# Shaping a minibinder against the N-terminal domain of an RsbRD protein

The target is an RsbT co-antagonist protein RsbRD N-terminal domain-containing protein from an Acidobacteriota bacterium, and the sequence used may be just one domain of it.

Target sequence: MDMNTVIGVVERNAGKLAERWLERLHKEAGMEDYAREPAPFLLDHVRDAYQEIGTYLDQPRHQVIAEHFRATGMRRRERGLPLAEVIRAVQLARTVLWQYVIEQGIFDSTVNLYQALNLYRQIVTFFDQAVLYAVEGYFETASGEP

Starting minibinder, 92 residues: MDDEIYKLFQKVFEEQDKYQDKTADDANKALKKEEENGGKDSKDTKKLGKELIKKLKDLREEFSKKLDKYLEEGKKLEEKEKEKEKKEKEKK

Co-folded model of the target and the binder:
Amino acid sequence: MDMNTVIGVVERNAGKLAERWLERLHKEAGMEDYAREPAPFLLDHVRDAYQEIGTYLDQPRHQVIAEHFRATGMRRRERGLPLAEVIRAVQLARTVLWQYVIEQGIFDSTVNLYQALNLYRQIVTFFDQAVLYAVEGYFETASGEP
Amino acid sequence: MDDEIYKLFQKVFEEQDKYQDKTADDANKALKKEEENGGKDSKDTKKLGKELIKKLKDLREEFSKKLDKYLEEGKKLEEKEKEKEKKEKEKK
């Protein structure tokens, strides 16, 4: 199974991934403030990220990715959510995604190990970039900049 | 895929967990400094955000170097597996 096929499976199952993320969030230690938020608020960006992960992994659209996750960081600060919890929520989305990918059996055959590790690296890179943009947005809420 | 491959991914995940914990620690420190400087209305808010981003980029670079190391280990494991399969076919 190649990377484009895995990405396609993820995009088609974004709703299921978002629900798994929400389930994991409610079980995650240290996420109490975040976990109290209404489900529509919690799901509003994570479902979109999963649905369009191929677009976000295609790096020629850095500005769109930046605006999306800056807005996430800004909105979470407006809700009074602790930054460490905001960061953890993004990192949890990566963890849920990777567990789902493993469950789909991408390693059931003689799949190239290097290809699998490269896919993991790309997924980690995406969510690490998302964290950086969310931090940027989190610290810009006080100004109300245009 | 055998125990060595899963152990390699386990090592990757353990290093990622350390990196994530340090990220949270640095985020908490940045917010504490912001609170000491007058909260989100402080003139220092953007400066503290930029300082945190610099620290997080440094942590990411450290993790990326370890991930590169594990990618090389994965490549070597894959080459050994292909040699084993080749030798098994030659015996038949």

The site is mostly helical. At one end, target Trp98, Leu113, Leu117 and Tyr120 form a hydrophobic patch beside a loop running from Phe107 to Asn112. The middle carries the charged Arg94, Arg121 and Asp128, and the far end presents Arg77, Leu132, Val135 and Phe139. The binder lays two helices along this surface.

All structures here are computed, and so is every verdict on whether binding rises, falls or holds; nothing is measured. Each mutant carries substitutions in the template, meaning the best binder design so far.

## The second helix along the target's face

What does Ile53Lys do in the binder's second helix? Predicted binding is reduced. Isoleucine rests against target Val135 and Glu136, whereas lysine forms a salt bridge with Glu136 but leaves Val135. The charge pair apparently fails to repay the lost hydrophobic packing, and the starting design remains the template.

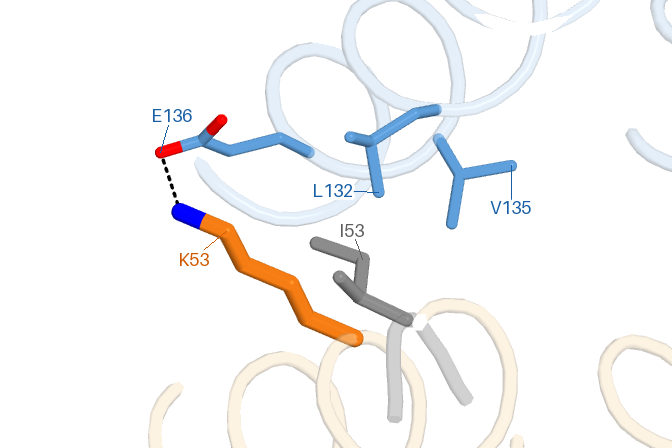
Ile53Lys is shown with the old side chain in gray, the new one in orange, and target Leu132, Val135 and Glu136 in blue. Here and below, any dashes link polar atoms that lie close in one sampled model; some don't hold up in repeat predictions, and the text doesn't count them.

How does Leu71Ala fare further along this helix? The modelled interaction is about as strong as before. Leucine lies against target Tyr114, Leu117 and Arg121, which alanine hardly reaches, so a large side chain seems dispensable here. The template keeps its leucine.

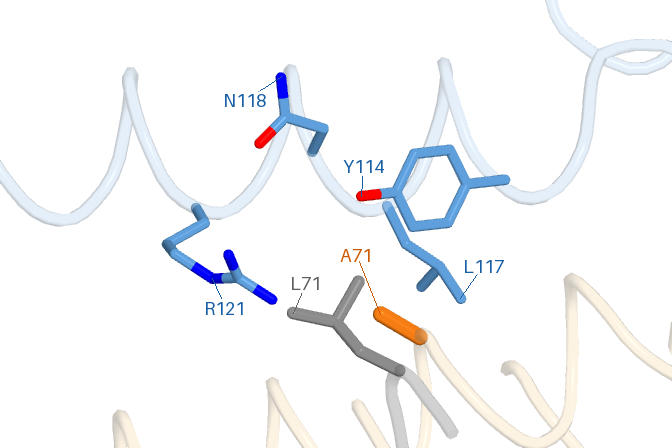
Leu71Ala appears with target Tyr114, Leu117, Asn118 and Arg121.

What about Leu67Met, one turn away? Predicted binding is essentially unchanged. Both side chains meet target Arg121, and either can plausibly cover its hydrocarbon stem. The substitution is not kept.

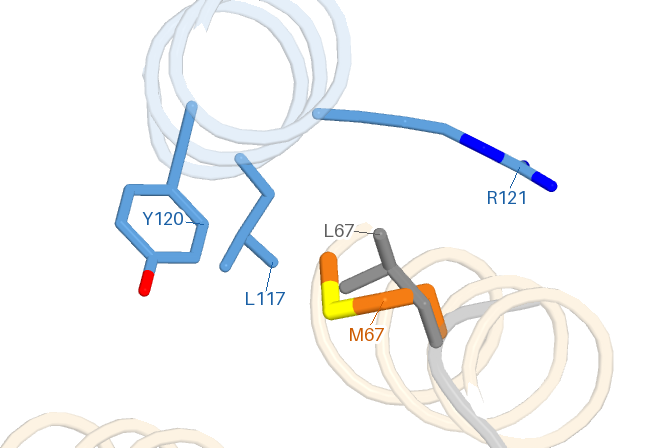
Leu67Met is drawn beside target Leu117, Tyr120 and Arg121.

## The polar middle and the edges of the site

Does Gln20Gly, in the first helix, make a difference? The mutant is level by the score and is set aside. Glutamine touches target Gln91 and hydrogen-bonds to Arg94, while glycine only grazes Gln91. New contacts elsewhere, including binder Ala24 against target Arg88, may offset the loss.

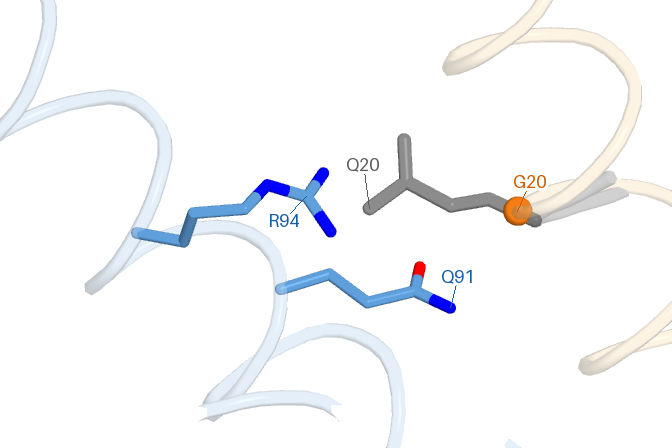
Gln20Gly is shown with target Gln91 and Arg94.

What follows from Lys40Gly in the loop joining the binder's helices? The modelled interface deteriorates, so lysine stays. It lies along target Arg77, whereas glycine merely brushes target Ser143. Lost packing and a more flexible loop could both contribute.

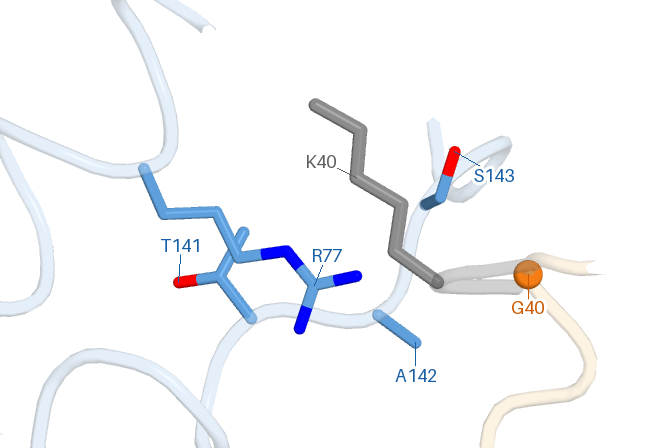
Lys40Gly appears with target Arg77, Thr141, Ala142 and Ser143.

How does the second helix take Lys46Leu? Predicted binding holds steady, and the template stands. Neither residue does more than skim target Phe139 and Glu140, so leucine probably finds little surface to bury.

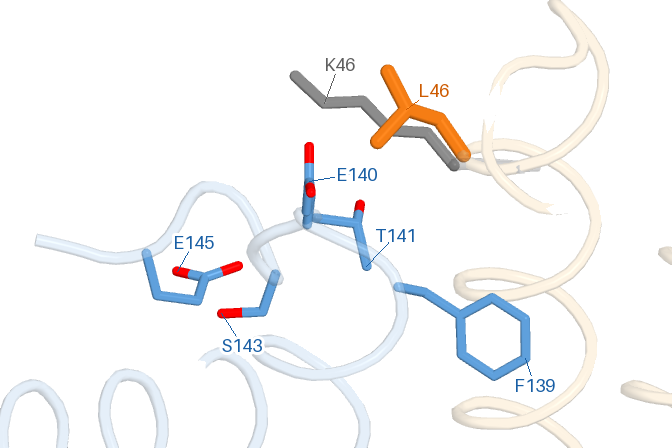
Lys46Leu is drawn near target Phe139, Glu140 and Thr141.

What if Gln20Thr, Lys46Arg and Glu78Ser arrive together? This mutant is expected to bind about as well as the template and is not adopted. Threonine preserves the contacts with target Gln91 and Arg94, and arginine gains a salt bridge and a hydrogen bond with target Glu140. Serine trades glutamate's hydrogen bonds to target Asn112 and the Tyr114 backbone for bonding to the Val111 backbone. New polar contacts need not yield a net gain.

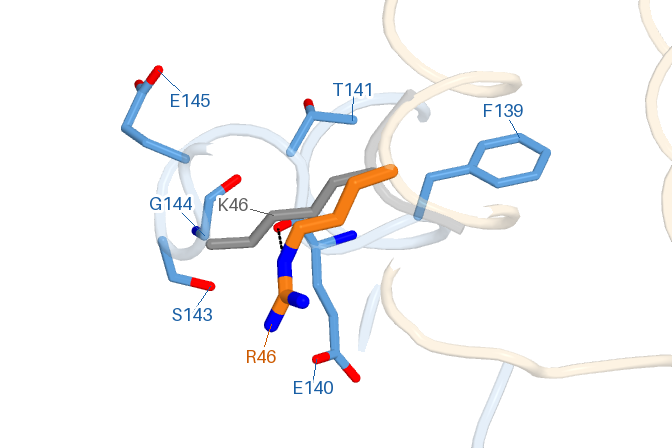
Lys46Arg is shown with target Phe139, Glu140 and their neighbours.

How do Asp21Trp in the first helix and Gly49Arg and Gly74Thr in the second fare together? Predicted binding is greatly reduced, and the mutant is discarded. The original residues lightly touch the target: Asp21 at Arg88, Gly49 at Val135 and Phe139, and Gly74 at Leu113 and Leu117. The mutant cannot be placed reliably, so there are no new contacts to inspect. Larger side chains may crowd the interface, but no single substitution can be blamed.

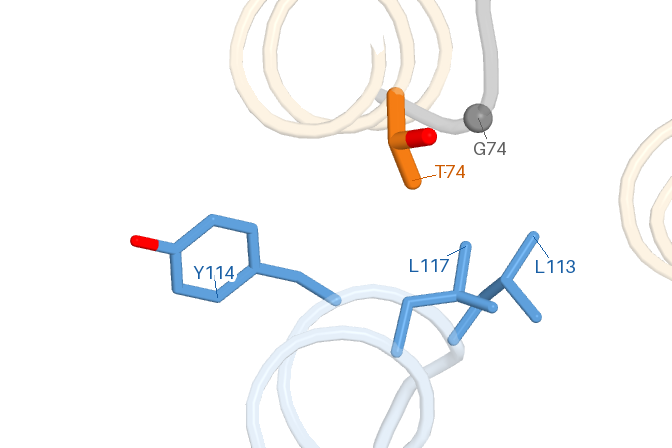
Gly74Thr appears with target Leu113, Tyr114 and Leu117.

What does Gln20Asp do in the first helix? The modelled interaction gets stronger, and this mutant becomes the template. Aspartate stays against target Gln91 and replaces the hydrogen bond to Arg94 with a salt bridge. It also sits near the like-charged target Asp128, which loses its hydrogen bond from binder Tyr19. Since glycine, and threonine in combination, bring no gain here, the negative charge is the likely advantage.

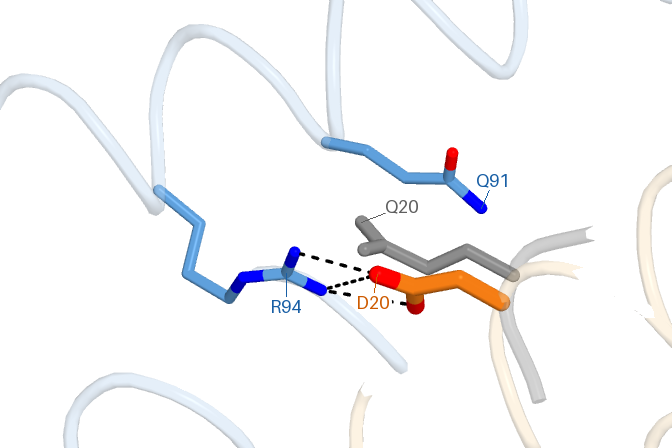
Gln20Asp is drawn with target Gln91 and Arg94.

## The hydrophobic patch and its neighbouring loop

Does Leu8Ile, early in the first helix, matter? The two designs are comparable by the score, and leucine stays. Both isomers contact target Leu117, which seems indifferent to where the side chain branches.

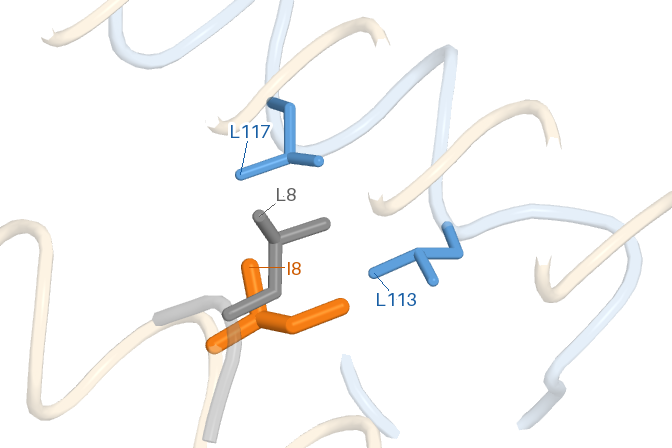
Leu8Ile is shown beside target Leu113 and Leu117.

What comes of combining Leu8Phe, Tyr19Glu and Leu71Glu? The modelled interface deteriorates sharply, and none is kept. Phenylalanine still meets target Leu117, but Glu19 loses tyrosine's packing against target Asp128, whose charge may repel it. Glu71 forms a salt bridge with target Arg121 and retains Tyr114 while giving up Leu117 and Asn118. Elsewhere, binder Gln16 loses its hydrogen bond to target Tyr120, and binder Glu34 its salt bridge to target Arg77. Alanine is tolerated at position 71, so lost packing there is unlikely to be the whole explanation.

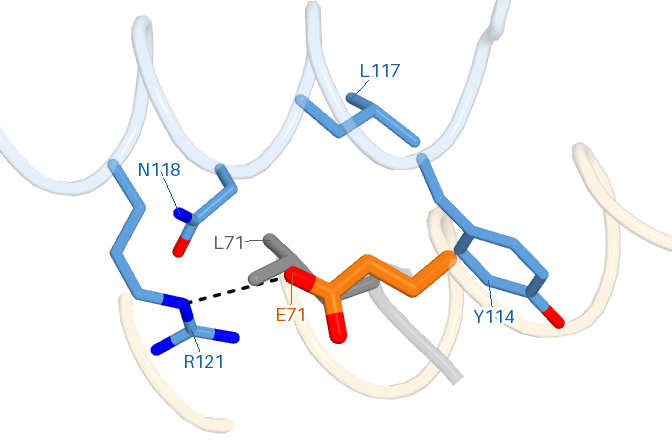
Leu71Glu appears with target Tyr114, Leu117, Asn118 and Arg121.

How does Ile5Gly, near the binder's N-terminus, turn out? Predicted binding is improved, and Gly5 joins Asp20 in the template. Isoleucine rests on target Thr110 and Leu113, while glycine scarcely reaches Leu113. However, binder Met1 now settles against target Phe107 and Leu113 and makes a backbone hydrogen bond with Phe107. Removing bulk may let the terminus approach the target loop.

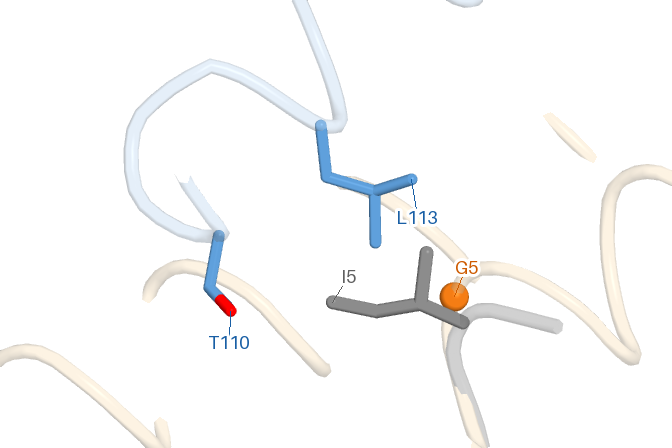
Ile5Gly is drawn with target Thr110 and Leu113.

What happens with Phe13Leu and Glu34Arg in the first helix, plus Tyr70Glu in the second? The mutant is expected to be a weaker binder and is dropped. Leu13 keeps target Tyr120 but loses Trp98, which the aromatic ring reaches. Arg34 puts a positive charge beside target Arg77 in place of a salt bridge, and loses contact with Phe139. Position 70 only brushes target Leu117 either way. The first two substitutions are plausible causes, though neither is isolated.

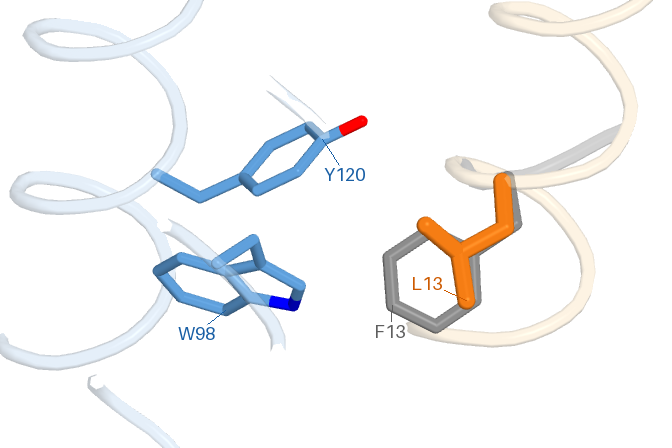
Phe13Leu is shown with target Trp98 and Tyr120.

Where do Met1Leu, Gly49Ser and Glu81Ala lead? The modelled interaction stays about the same, so the template is retained. Leu1 shifts its backbone hydrogen bond from target Phe107 to Asp108 and loses methionine's packing. In the second helix, Ser49 sits more closely against target Phe139, and Ala81 touches target Val111 as well as Thr110. These gains and losses may cancel.

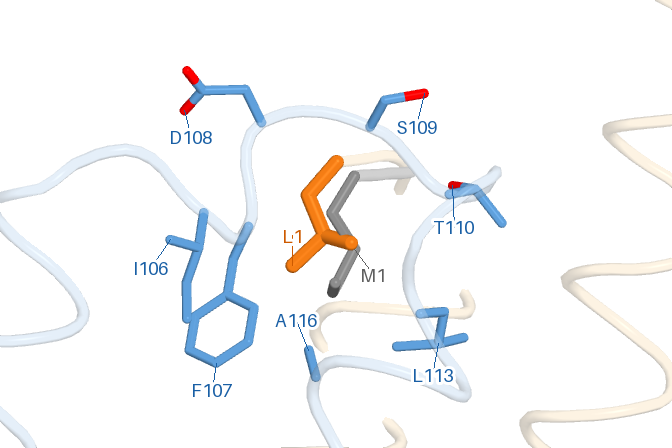
Met1Leu appears with target Phe107, Asp108, Thr110 and Leu113.

And Arg60Lys, Leu71Ile and Glu78Ser, all in the second helix? This mutant is superior by the score, and all three enter the template. Lys60 lies against target Asp128 and hydrogen-bonds to Gln129, both of which the outgoing arginine hardly touches. Ile71 preserves leucine's contacts. Glu78 touches target Val111 and bonds to the Tyr114 backbone, whereas Ser78 bonds to the backbone of Thr110, Val111, Leu113 and Tyr114. A small hydroxyl seems to fit this turn, but Glu78Ser also occurs in an earlier neutral combination, so the credit belongs to the group.

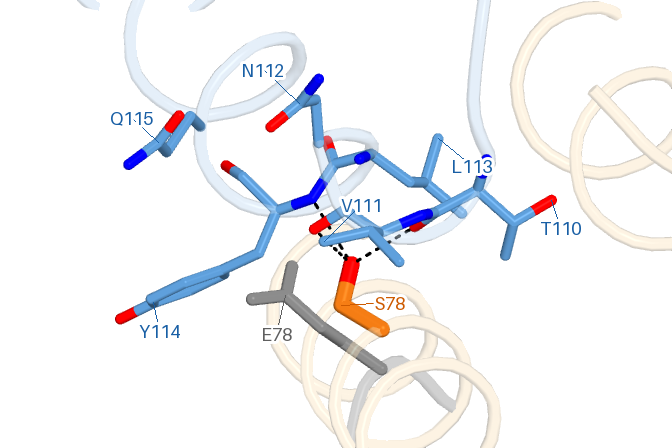
Glu78Ser is drawn with target Thr110 through Gln115.

## The margins of the second helix

What is the effect of Thr45Ala? Predicted binding is about the same, and threonine stays. Its contact with target Phe139 largely fades with alanine, while binder Ile53 regains target Leu132, perhaps in compensation.

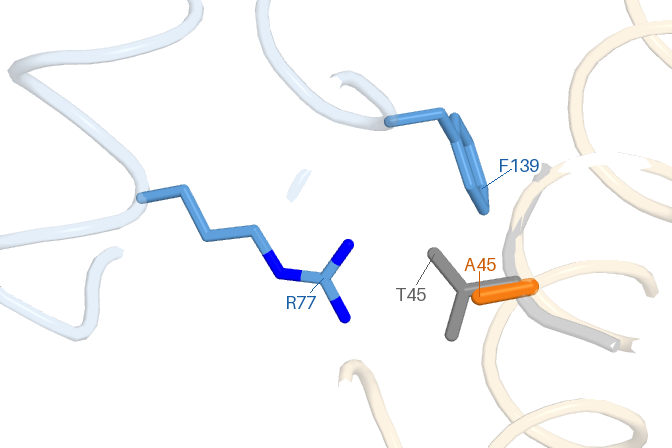
Thr45Ala is shown with target Arg77 and Phe139.

How does Lys46Arg behave alone? It roughly ties with the template by the score and is not kept. Like lysine, arginine only skims the surface around target Phe139. Its earlier salt bridge to target Glu140 does not recur, suggesting an undependable pairing.

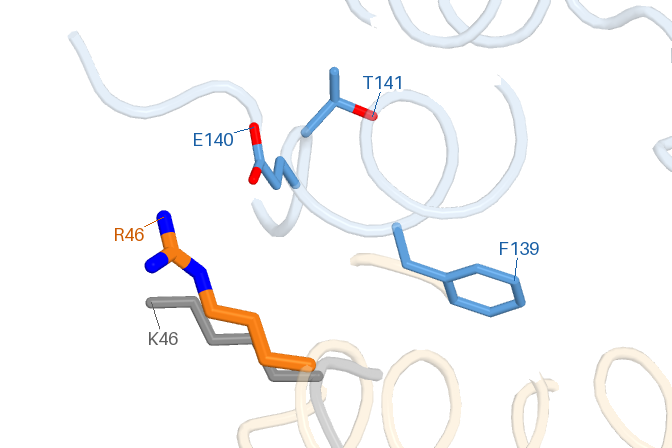
Lys46Arg appears with target Phe139, Glu140 and Thr141.

Does Tyr70Met shift anything? The modelled interface is of similar quality, and tyrosine remains. Either side chain makes only glancing contact with target Leu117, so there is probably little to gain or lose.

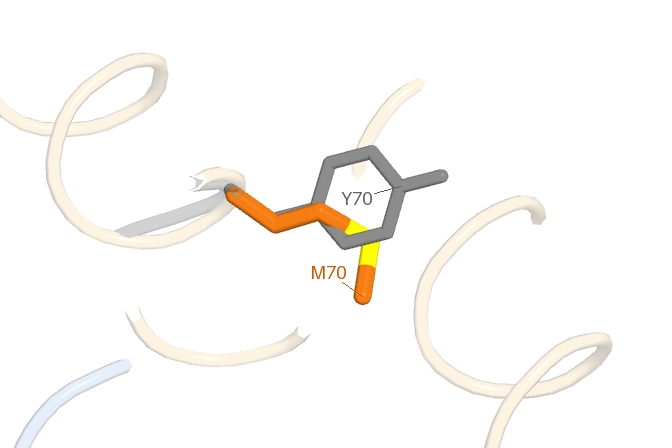
Tyr70Met is shown with no target residue close enough to draw.

What about Lys82Leu? Expected binding strength is much the same, and lysine is retained. It leans on target Val111, which leucine hardly reaches despite being more hydrophobic. That contact appears to contribute little.

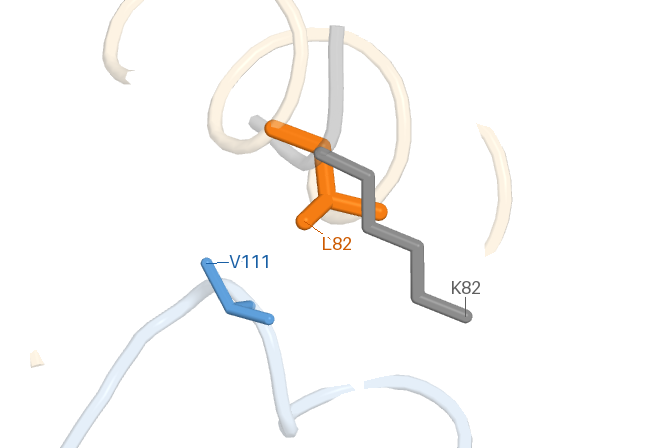
Lys82Leu is drawn beside target Val111.

## The interface as a whole

The best design carries Ile5Gly, Gln20Asp, Arg60Lys, Leu71Ile and Glu78Ser. It is expected to be a far stronger binder than the starting design, and its interface is predicted with confidence.

Final sequence: MDDEGYKLFQKVFEEQDKYDDKTADDANKALKKEEENGGKDSKDTKKLGKELIKKLKDLKEEFSKKLDKYIEEGKKLSEKEKEKEKKEKEKK

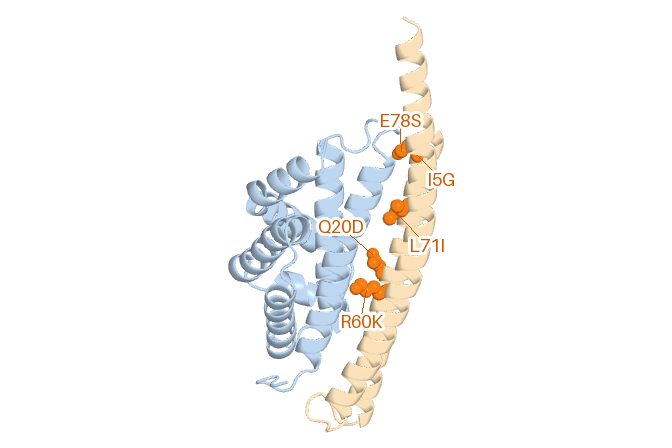
The final complex shows the target in pale blue, the binder in pale orange, and side chains that differ from the start as orange spheres.

The predictions favor hydrophobic packing at both ends of the site. Binder Phe9, Val12, Phe13 and Ile71 cover the patch around target Trp98, Leu117 and Tyr120, although position 71 tolerates alanine. Binder Leu52, Ile53 and Leu56 cover target Leu132, Val135 and Phe139. Several of these positions are never varied, so their roles are inferred from contacts alone.

The modelled interface also pairs acids with the target's arginines. The clearest case is binder Asp20 opposite Arg94, accompanied by Asp21 opposite Arg88, Glu34 opposite Arg77 and Asp68 opposite Arg121. Near the target loop, the predictions favor small binder residues: glycine at position 5, and serine at 78 together with Lys60 and Ile71. Positions 45, 46, 67, 70 and 82 respond little to the substitutions tried.

The predictions argue against lysine at binder position 53 and glycine at 40. On evidence from combined substitutions only, they also discourage added bulk at 21, 49 and 74, acids at 19 and 71, and losing the aromatic ring at 13 while turning position 34 positive.